# Side-chain choices in a minibinder against RuvC

How can a small helical protein grip a surface that mixes greasy side chains, exposed backbone and charges of both signs? Covering nonpolar groups is generally favorable, but polar groups that lose their water need new partners. That is the problem posed by this site on the crossover junction endodeoxyribonuclease RuvC from the Patescibacteria group. All structures and outcomes here are computed rather than measured, and real binding may differ.

Target sequence: MRNNPSPYRVLGIDPGYGRLGIAVIEKIDGKEKLIFSECFETDSKKEKPERLGEIRVHLDAIIKTYTPSTLAVETLFFSKNKKTALSVAEARGVVTSCASAAGLSVFEYHPSDIKIAVAGYGGADKQQVQTMVQKLLKFAKIVRLDDEYDAIAVALTHLATYRRV

Starting 80-residue minibinder: GEEELRRRLAVVLKRLEEFIERVEGKKPSFDKDVEQAKGFIKRADLAIRRGVDLERIILVYNSVLELQKEKEEKEEKEEQ

A model of the two together, with the target as the first chain:
């Protein structure tokens, strides 16, 4: 016999070096609720080690505050801009390392998996995904940054995927 | 449980087919919506095999139908 369903919280991250999309979504009794989201910006006047440190410190605080059990993050894609790709990969490394050290399970999703889970097919464009995020979470149309939507979308994708025991 | 969810999915898929029939080849502004609906119909089984739960699939498909209906109603009023 169950007393109360345990809340399940997923931390969704759209990793970036200058900007990081962050979302915390909670699922209780099949209902999904956006607990927190933001677009976190690192200080462009600092050197790379310090900016990566900012990501680490901020993410530690998010995890402590919201106590998610899971990190959902998009699989790293190839980029033709070598400089940008390396910095994103480093930021992603900080994110996954921080989550793992805090005991979170880490799940990765391809962009097509996210589009299928949120918008219904792998060819969905950005607008379709953002529209569906708004519908699925039933919040009023609010201007949010693309990075936030991407973080929310990957978190929703994790919540939509069966968990095997 | 699952039998009921599969019946609900079948209903949603039929409604997507009806949407396609109404607009395909008739209303170019819906070309992306038709592509999305066809993708749903072809990939419902794939989504299940990839672990997307039935409740989510039904919710997404119903939400798409709702958006399509709103768009159709809006365009009909503009034609009047």
């Amino acid at each position: 016999m169950r007393n109360n369903p345990s809340p399940y919280r997923v931390l969704g991250i759209d990793p970036g070096y200058g900007r990081l999309g962050i979302a915390v979504i909670e699922k209780i009794d099949g209902k999904e609720k956006l607990i927190f989201s933001e677009c976190f910006e690192t200080d462009s006047k600092k050197e790379k080690p310090e900016r990566l440190g900012e990501i680490r410190v901020h993410l530690d605080a998010i995890i402590k505050t919201y106590t998610p059990s899971t990190l959902a993050v998009e699989t790293l894609f190839f980029s033709k801009n070598k400089k940008t790709a390396l910095s994103v990969a480093e930021a992603r490394g900080v994110v996954t390392s921080c989550a793992s050290a805090a005991g979170l399970s880490v799940f990765e999703y391809h962009p097509s998996d996210i589009k299928i889970a949120v918008a219904g097919y792998g060819g969905a464009d950005k607008q379709q995904v953002q529209t569906m995020v708004q519908k699925l979470l039933k919040f009023a149309k609010i201007v949010r940054l693309d990075d936030e939507y991407d973080a929310i979308a990957v978190a929703l994708t994790h919540l939509a995927t069966y968990r095997r025991v | 449980g699952e039998e009921e969810l599969r019946r609900r999915l079948a209903v949603v898929l039929k409604r997507l087919e009806e949407f396609i029939e109404r607009v395909e080849g008739k209303k170019p502004s819906f070309d992306k919506d038709v592509e999305q609906a066809k993708g749903f119909i072809k990939r419902a089984d794939l989504a299940i095999r990839r672990g997307v739960d039935l409740e989510r699939i039904i919710l997404v498909y119903n939400s798409v139908l709702e958006l399509q209906k709103e768009k159709e109603e809006k365009e009909e009023k503009e034609e009047q």

Every substitution is in the binder. Each mutant is made from and compared with the baseline, the best design so far.

## Phenylalanine 40 to tryptophan

Does phenylalanine 40 to tryptophan give the target a stronger partner than the baseline? No, the prediction is an equivalent one, so phenylalanine stays.

In helix 2, Phe40 rests against target Ala119 and Gly120. Tryptophan keeps Gly120, reaches Tyr121 and hydrogen-bonds to the Ala119 backbone, without evident benefit.

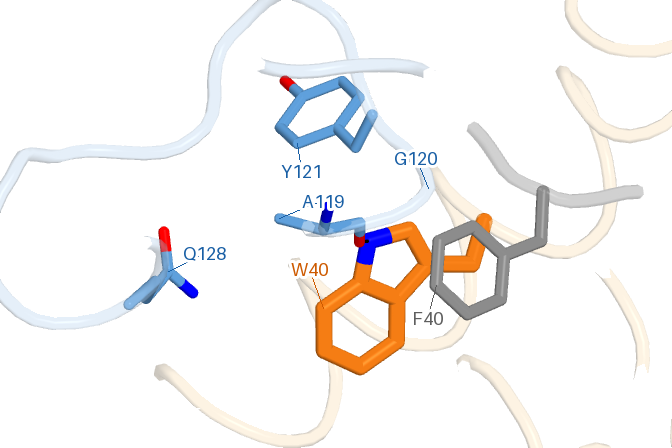
Phenylalanine 40 (gray) to tryptophan (orange), with target Ala119, Gly120, Tyr121 and Gln128 in blue. Only one of the repeated predictions is pictured each time, with dashes for its possible hydrogen bonds; the text follows the consensus of the predictions, so the two can differ.

## Glycine 51 to isoleucine

Does glycine 51 to isoleucine make this a weaker binder? Yes, it is predicted to be weaker.

Gly51, in a binder loop, only grazes target Ala160 and Thr161. The mutant cannot be placed reliably, so contacts offer no explanation, though a branched residue may strain the loop.

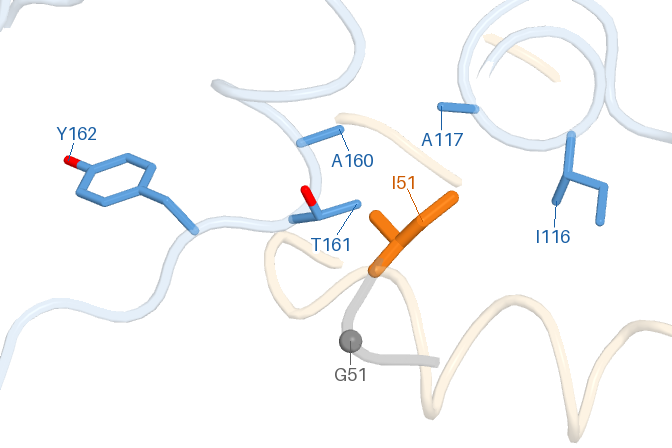
Glycine 51 to isoleucine, with target Ile116, Ala117, Ala160 and Thr161.

## Glutamine 36 to tryptophan and arginine 50 to lysine

Following glutamine 36 to tryptophan and arginine 50 to lysine, how does the binder compare with the baseline? It is predicted to bind far better, and both substitutions carry forward.

Both lie in helix 2. Gln36 touches target Tyr121, while tryptophan also covers Gln128 and Met132 and hydrogen-bonds to the Ala119 backbone. Lys50 preserves arginine's salt bridge to target Asp113 and contact with Ile116. The new contacts are tryptophan's, but this mutant cannot apportion the credit.

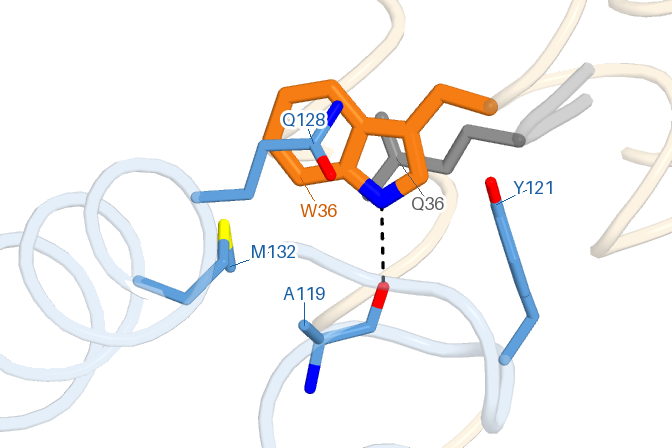
Glutamine 36 to tryptophan, with target Ala119, Tyr121, Gln128 and Met132.

## Lysine 32 to tyrosine

Is the lysine 32 to tyrosine mutant a poorer binder than the baseline? Yes, it is modelled as poorer.

Lys32, in helix 2, forms a salt bridge with target Asp125. Tyrosine leans on target Gln128 instead, probably a poor exchange for the charge pair.

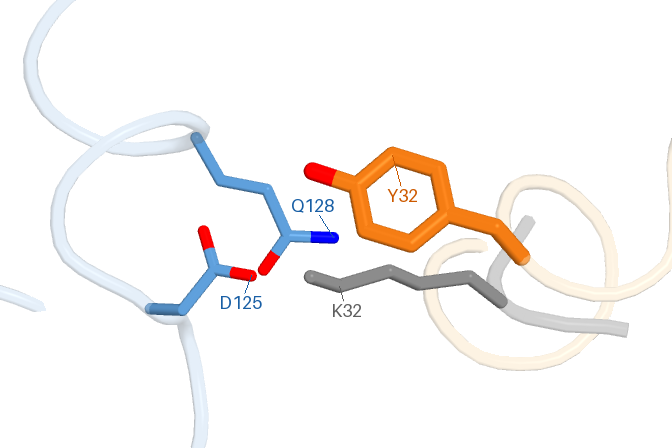
Lysine 32 to tyrosine, with target Asp125 and Gln128.

## Arginine 56 to glutamate

Does arginine 56 to glutamate give the target a stronger partner? No, a far weaker one is predicted.

From helix 3, Arg56 pairs with target Glu32 and hydrogen-bonds to the backbone of Ala117 and Leu156. The mutant's placement is uncertain, but repulsion between the new carboxylate and Glu32 is a plausible cause.

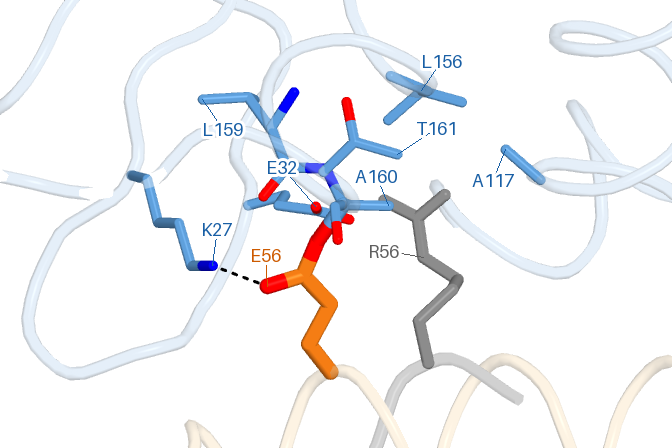
Arginine 56 to glutamate, with target Glu32, Ala117, Leu156 and Ala160.

## Leucine 59 to isoleucine and serine 63 to asparagine

Do leucine 59 to isoleucine and serine 63 to asparagine weaken the binder? Yes, computed binding is weaker.

In helix 3, Leu59 sits against target Leu136, which isoleucine hardly reaches. Asn63 keeps serine's contact with target Met132 and adds Lys135. Looser packing may be responsible, though neither substitution is isolated.

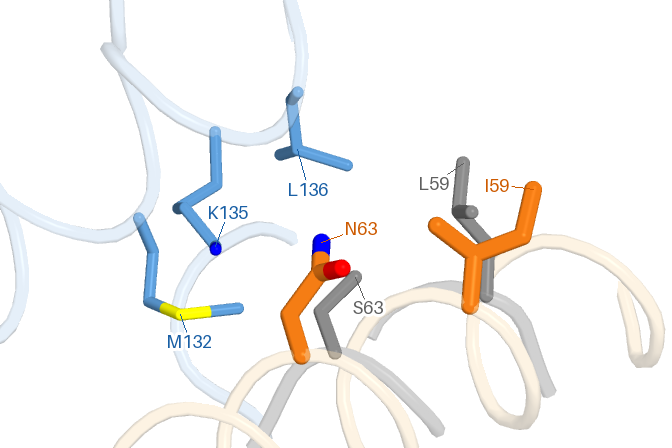
Leucine 59 to isoleucine and serine 63 to asparagine, with target Met132, Lys135 and Leu136.

## Leucine 59 to valine

Following leucine 59 to valine, how does binding compare with the baseline? It is expected to be worse.

Valine also largely loses leucine's contact with target Leu136. Like isoleucine, it branches close to the backbone, which suggests that leucine's more distant branch fills this space better.

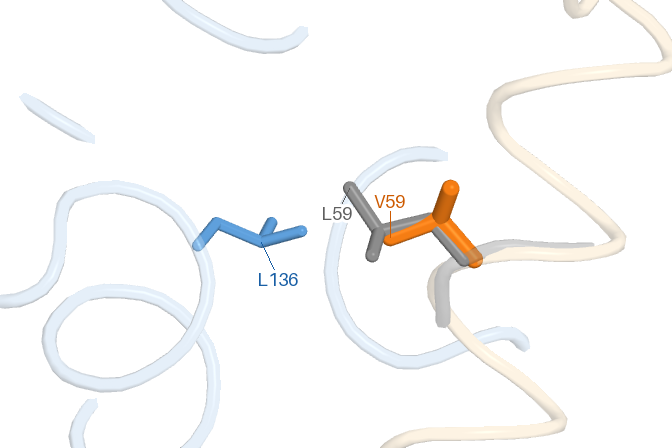
Leucine 59 to valine, with target Leu136.

## Phenylalanine 40 to methionine

Is the phenylalanine 40 to methionine mutant a poorer binder? No, it is predicted to be far better and becomes the baseline.

Phenylalanine contacts target Ala119 and Gly120, and methionine only Gly120, so contacts do not explain the gain. A flexible nonpolar chain may settle against this target loop more easily than a rigid ring.

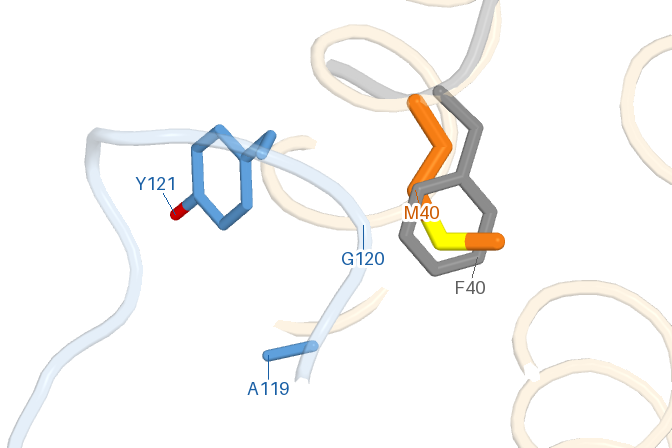
Phenylalanine 40 to methionine, with target Ala119, Gly120 and Tyr121.

## Valine 52 to isoleucine

Does valine 52 to isoleucine give the target a stronger partner? No, it is modelled as equivalent, so valine stays.

Val52, in the binder's loop, lies against target Ala117. The larger isoleucine also reaches Ile116, which apparently adds little.

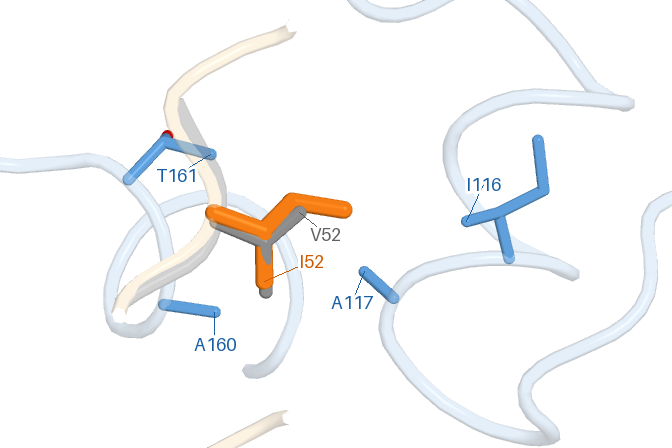
Valine 52 to isoleucine, with target Ile116, Ala117, Ala160 and Thr161.

## Methionine 40 to arginine

Does methionine 40 to arginine make the binder weaker? Yes, far weaker in the prediction.

Arginine retains the contact with target Gly120 and hydrogen-bonds to the Ala119 backbone, while binder Trp36 loses its own bond there. Competition for that backbone, or the cost of partly burying a charge, could explain the drop.

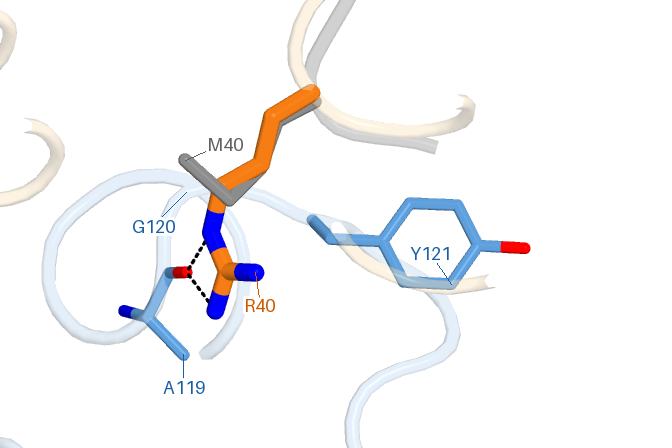
Methionine 40 to arginine, with target Ala119, Gly120 and Tyr121.

## Lysine 50 to glutamate

After lysine 50 to glutamate, how does the binder compare with the baseline? It is predicted to bind worse.

The salt bridge to target Asp113 disappears, and glutamate finds no lasting partner. An acidic side chain probably turns away from the like-charged aspartate.

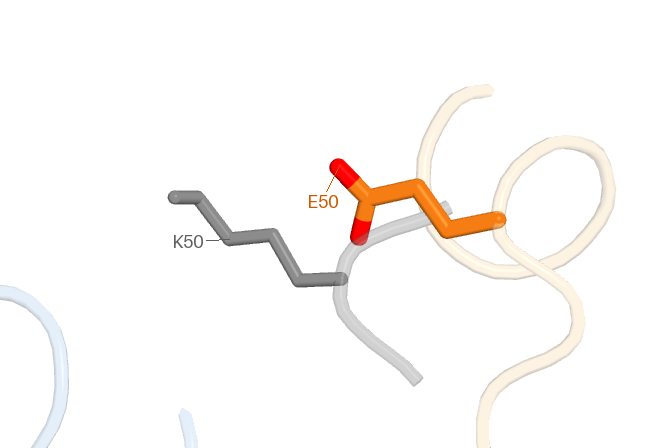
Lysine 50 to glutamate, with the old binder overlaid on the new pose and no target residue near enough to draw.

## Glutamate 35 to glycine and serine 63 to aspartate

Is the mutant with glutamate 35 to glycine and serine 63 to aspartate a poorer binder? Yes, it is computed to be poorer.

The contacts do not show why: before and after, position 35 skims target Tyr121 and position 63 meets target Met132 and Lys135. Glycine may loosen helix 2, or aspartate may sit badly beside methionine, but the effects cannot be separated.

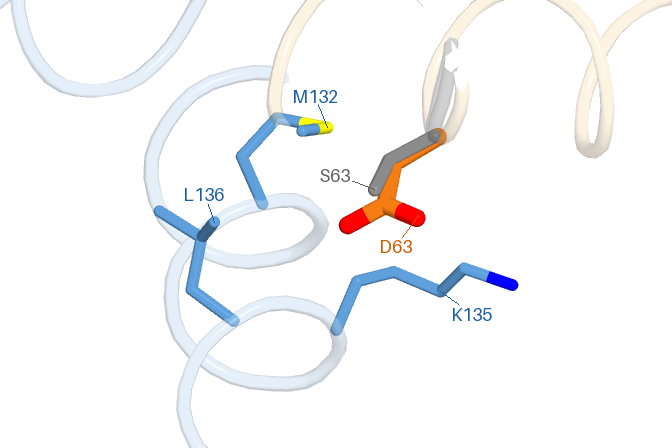
Serine 63 to aspartate, with target Met132, Lys135 and Leu136.

## Arginine 56 to lysine

Does arginine 56 to lysine give the target a stronger partner? No, an equivalent one is expected, and arginine stays.

Lysine keeps the salt bridge to target Glu32 and the contact with Ala160, but drops the backbone hydrogen bonds to Ala117 and Leu156. Together with the glutamate mutant, this suggests that positive charge matters most here.

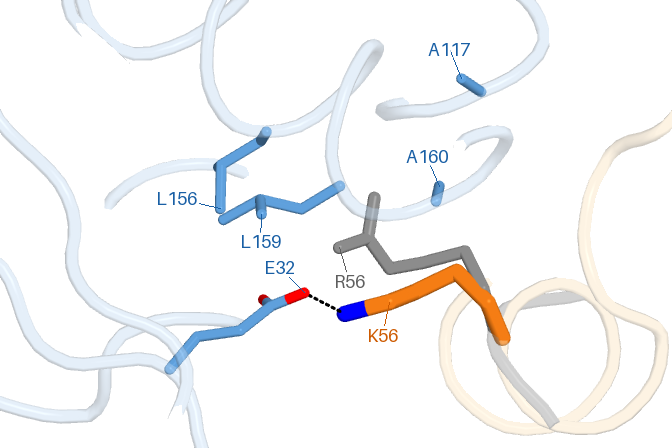
Arginine 56 to lysine, with target Glu32, Ala117, Leu156 and Ala160.

## Tryptophan 36 to serine

Does tryptophan 36 to serine weaken the binder? Yes, predicted binding is far weaker.

Serine still touches target Tyr121 and hydrogen-bonds to Gln128, but loses Met132 and the bond to the Ala119 backbone. This lone substitution shows that Trp36 matters, probably because its ring combines a broad surface with a hydrogen-bond donor.

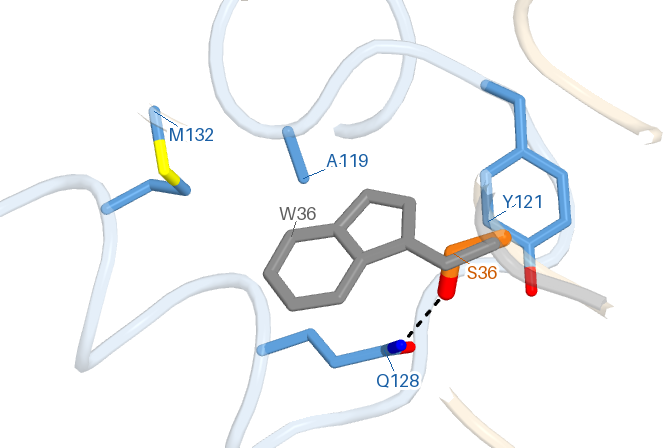
Tryptophan 36 to serine, with target Ala119, Tyr121, Gln128 and Met132.

## Tryptophan 36 to tyrosine and glycine 51 to proline

Following tryptophan 36 to tyrosine and glycine 51 to proline, how does binding compare? It is modelled as far worse than the baseline's.

Tyrosine keeps the hydrogen bond to target Ala119 and contacts with Tyr121 and Gln128, but misses Met132. Proline, which lacks an amide hydrogen and stiffens loops, loses the backbone hydrogen bond that Gly51 makes to target Arg163 in this baseline. Either substitution, or both, could be responsible.

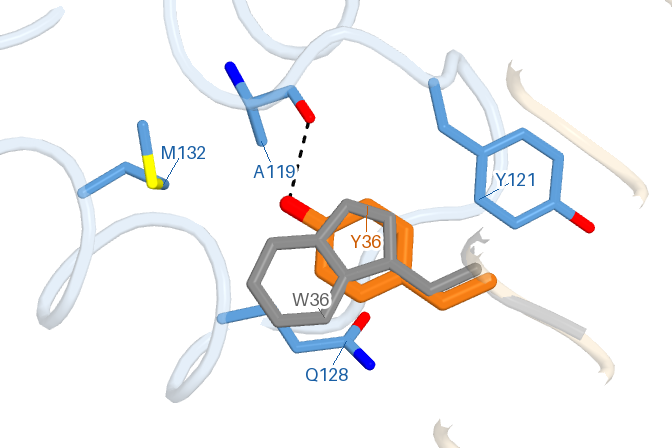
Tryptophan 36 to tyrosine, with target Ala119, Tyr121, Gln128 and Met132.

## Lysine 32 to leucine

Is the lysine 32 to leucine mutant a poorer binder? Yes, it is predicted to be far poorer.

No dependable arrangement of the complex emerges. Like tyrosine, leucine cannot form lysine's salt bridge with target Asp125, which again points to a need for positive charge.

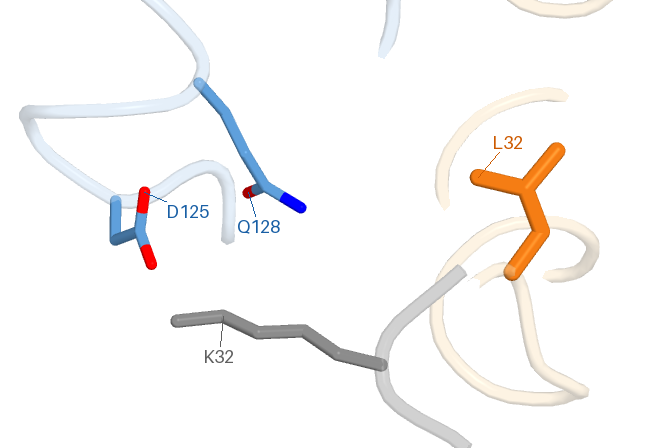
Lysine 32 to leucine, overlaid on the earlier design's pose, with target Asp125 and Gln128.

## Arginine 43 to aspartate

Does arginine 43 to aspartate give the target a stronger partner? Yes, a stronger one is predicted, and the substitution is kept.

Arg43, in helix 2, only brushes target Gly120 and Tyr121. Aspartate nestles against Tyr121 and hydrogen-bonds to the Gly122 backbone, while binder Tyr61 gains a bond to the Gly120 backbone. A short hydrogen-bond acceptor seems to suit this loop.

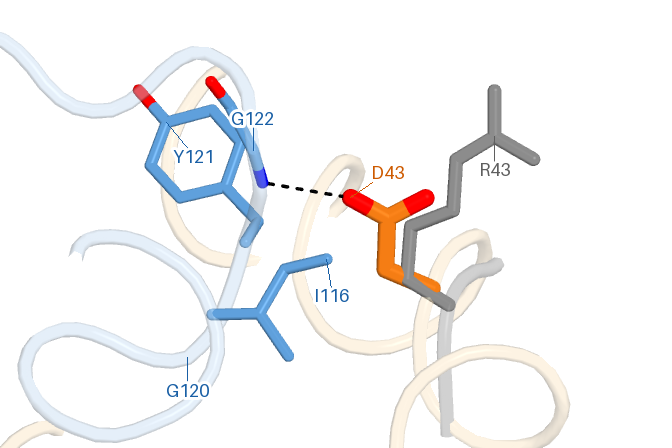
Arginine 43 to aspartate, with target Ile116, Gly120, Tyr121 and Gly122.

## What this target wants from a binder

The best design overall combines glutamine 36 to tryptophan, phenylalanine 40 to methionine, arginine 43 to aspartate and arginine 50 to lysine. It is predicted to bind far better than the start.

Its sequence: GEEELRRRLAVVLKRLEEFIERVEGKKPSFDKDVEWAKGMIKDADLAIRKGVDLERIILVYNSVLELQKEKEEKEEKEEQ

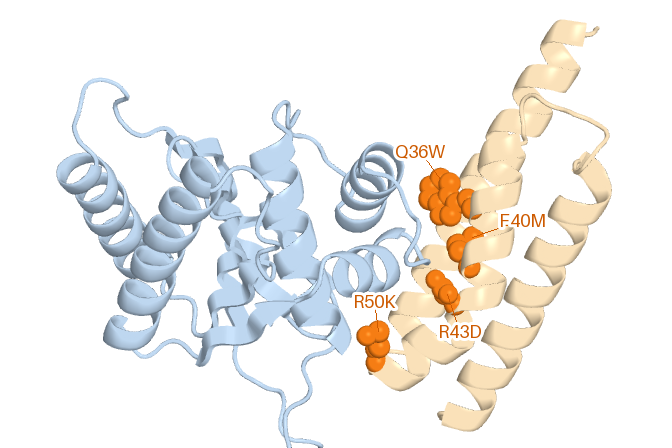
The final complex, with the target pale blue, the binder pale orange and side chains that differ from the start as orange spheres.

Around target Ala119 to Gly122, the predictions favor a binder with tryptophan at 36, flexible nonpolar methionine at 40 and aspartate at 43. They also favor positive side chains at binder positions 32, 50 and 56, facing target Asp125, Asp113 and Glu32 respectively. Leucine at binder position 59 suits target Leu136, and glycine is preferred at loop position 51. Binder Val60 also lies against the target's nonpolar surface, although no mutant tests it.

The predictions disfavor removing or reversing those positive charges, a small side chain at 36, arginine at 40, isoleucine at 51 and valine at 59. Extra bulk at 40 or 52 adds contacts without improving predicted binding.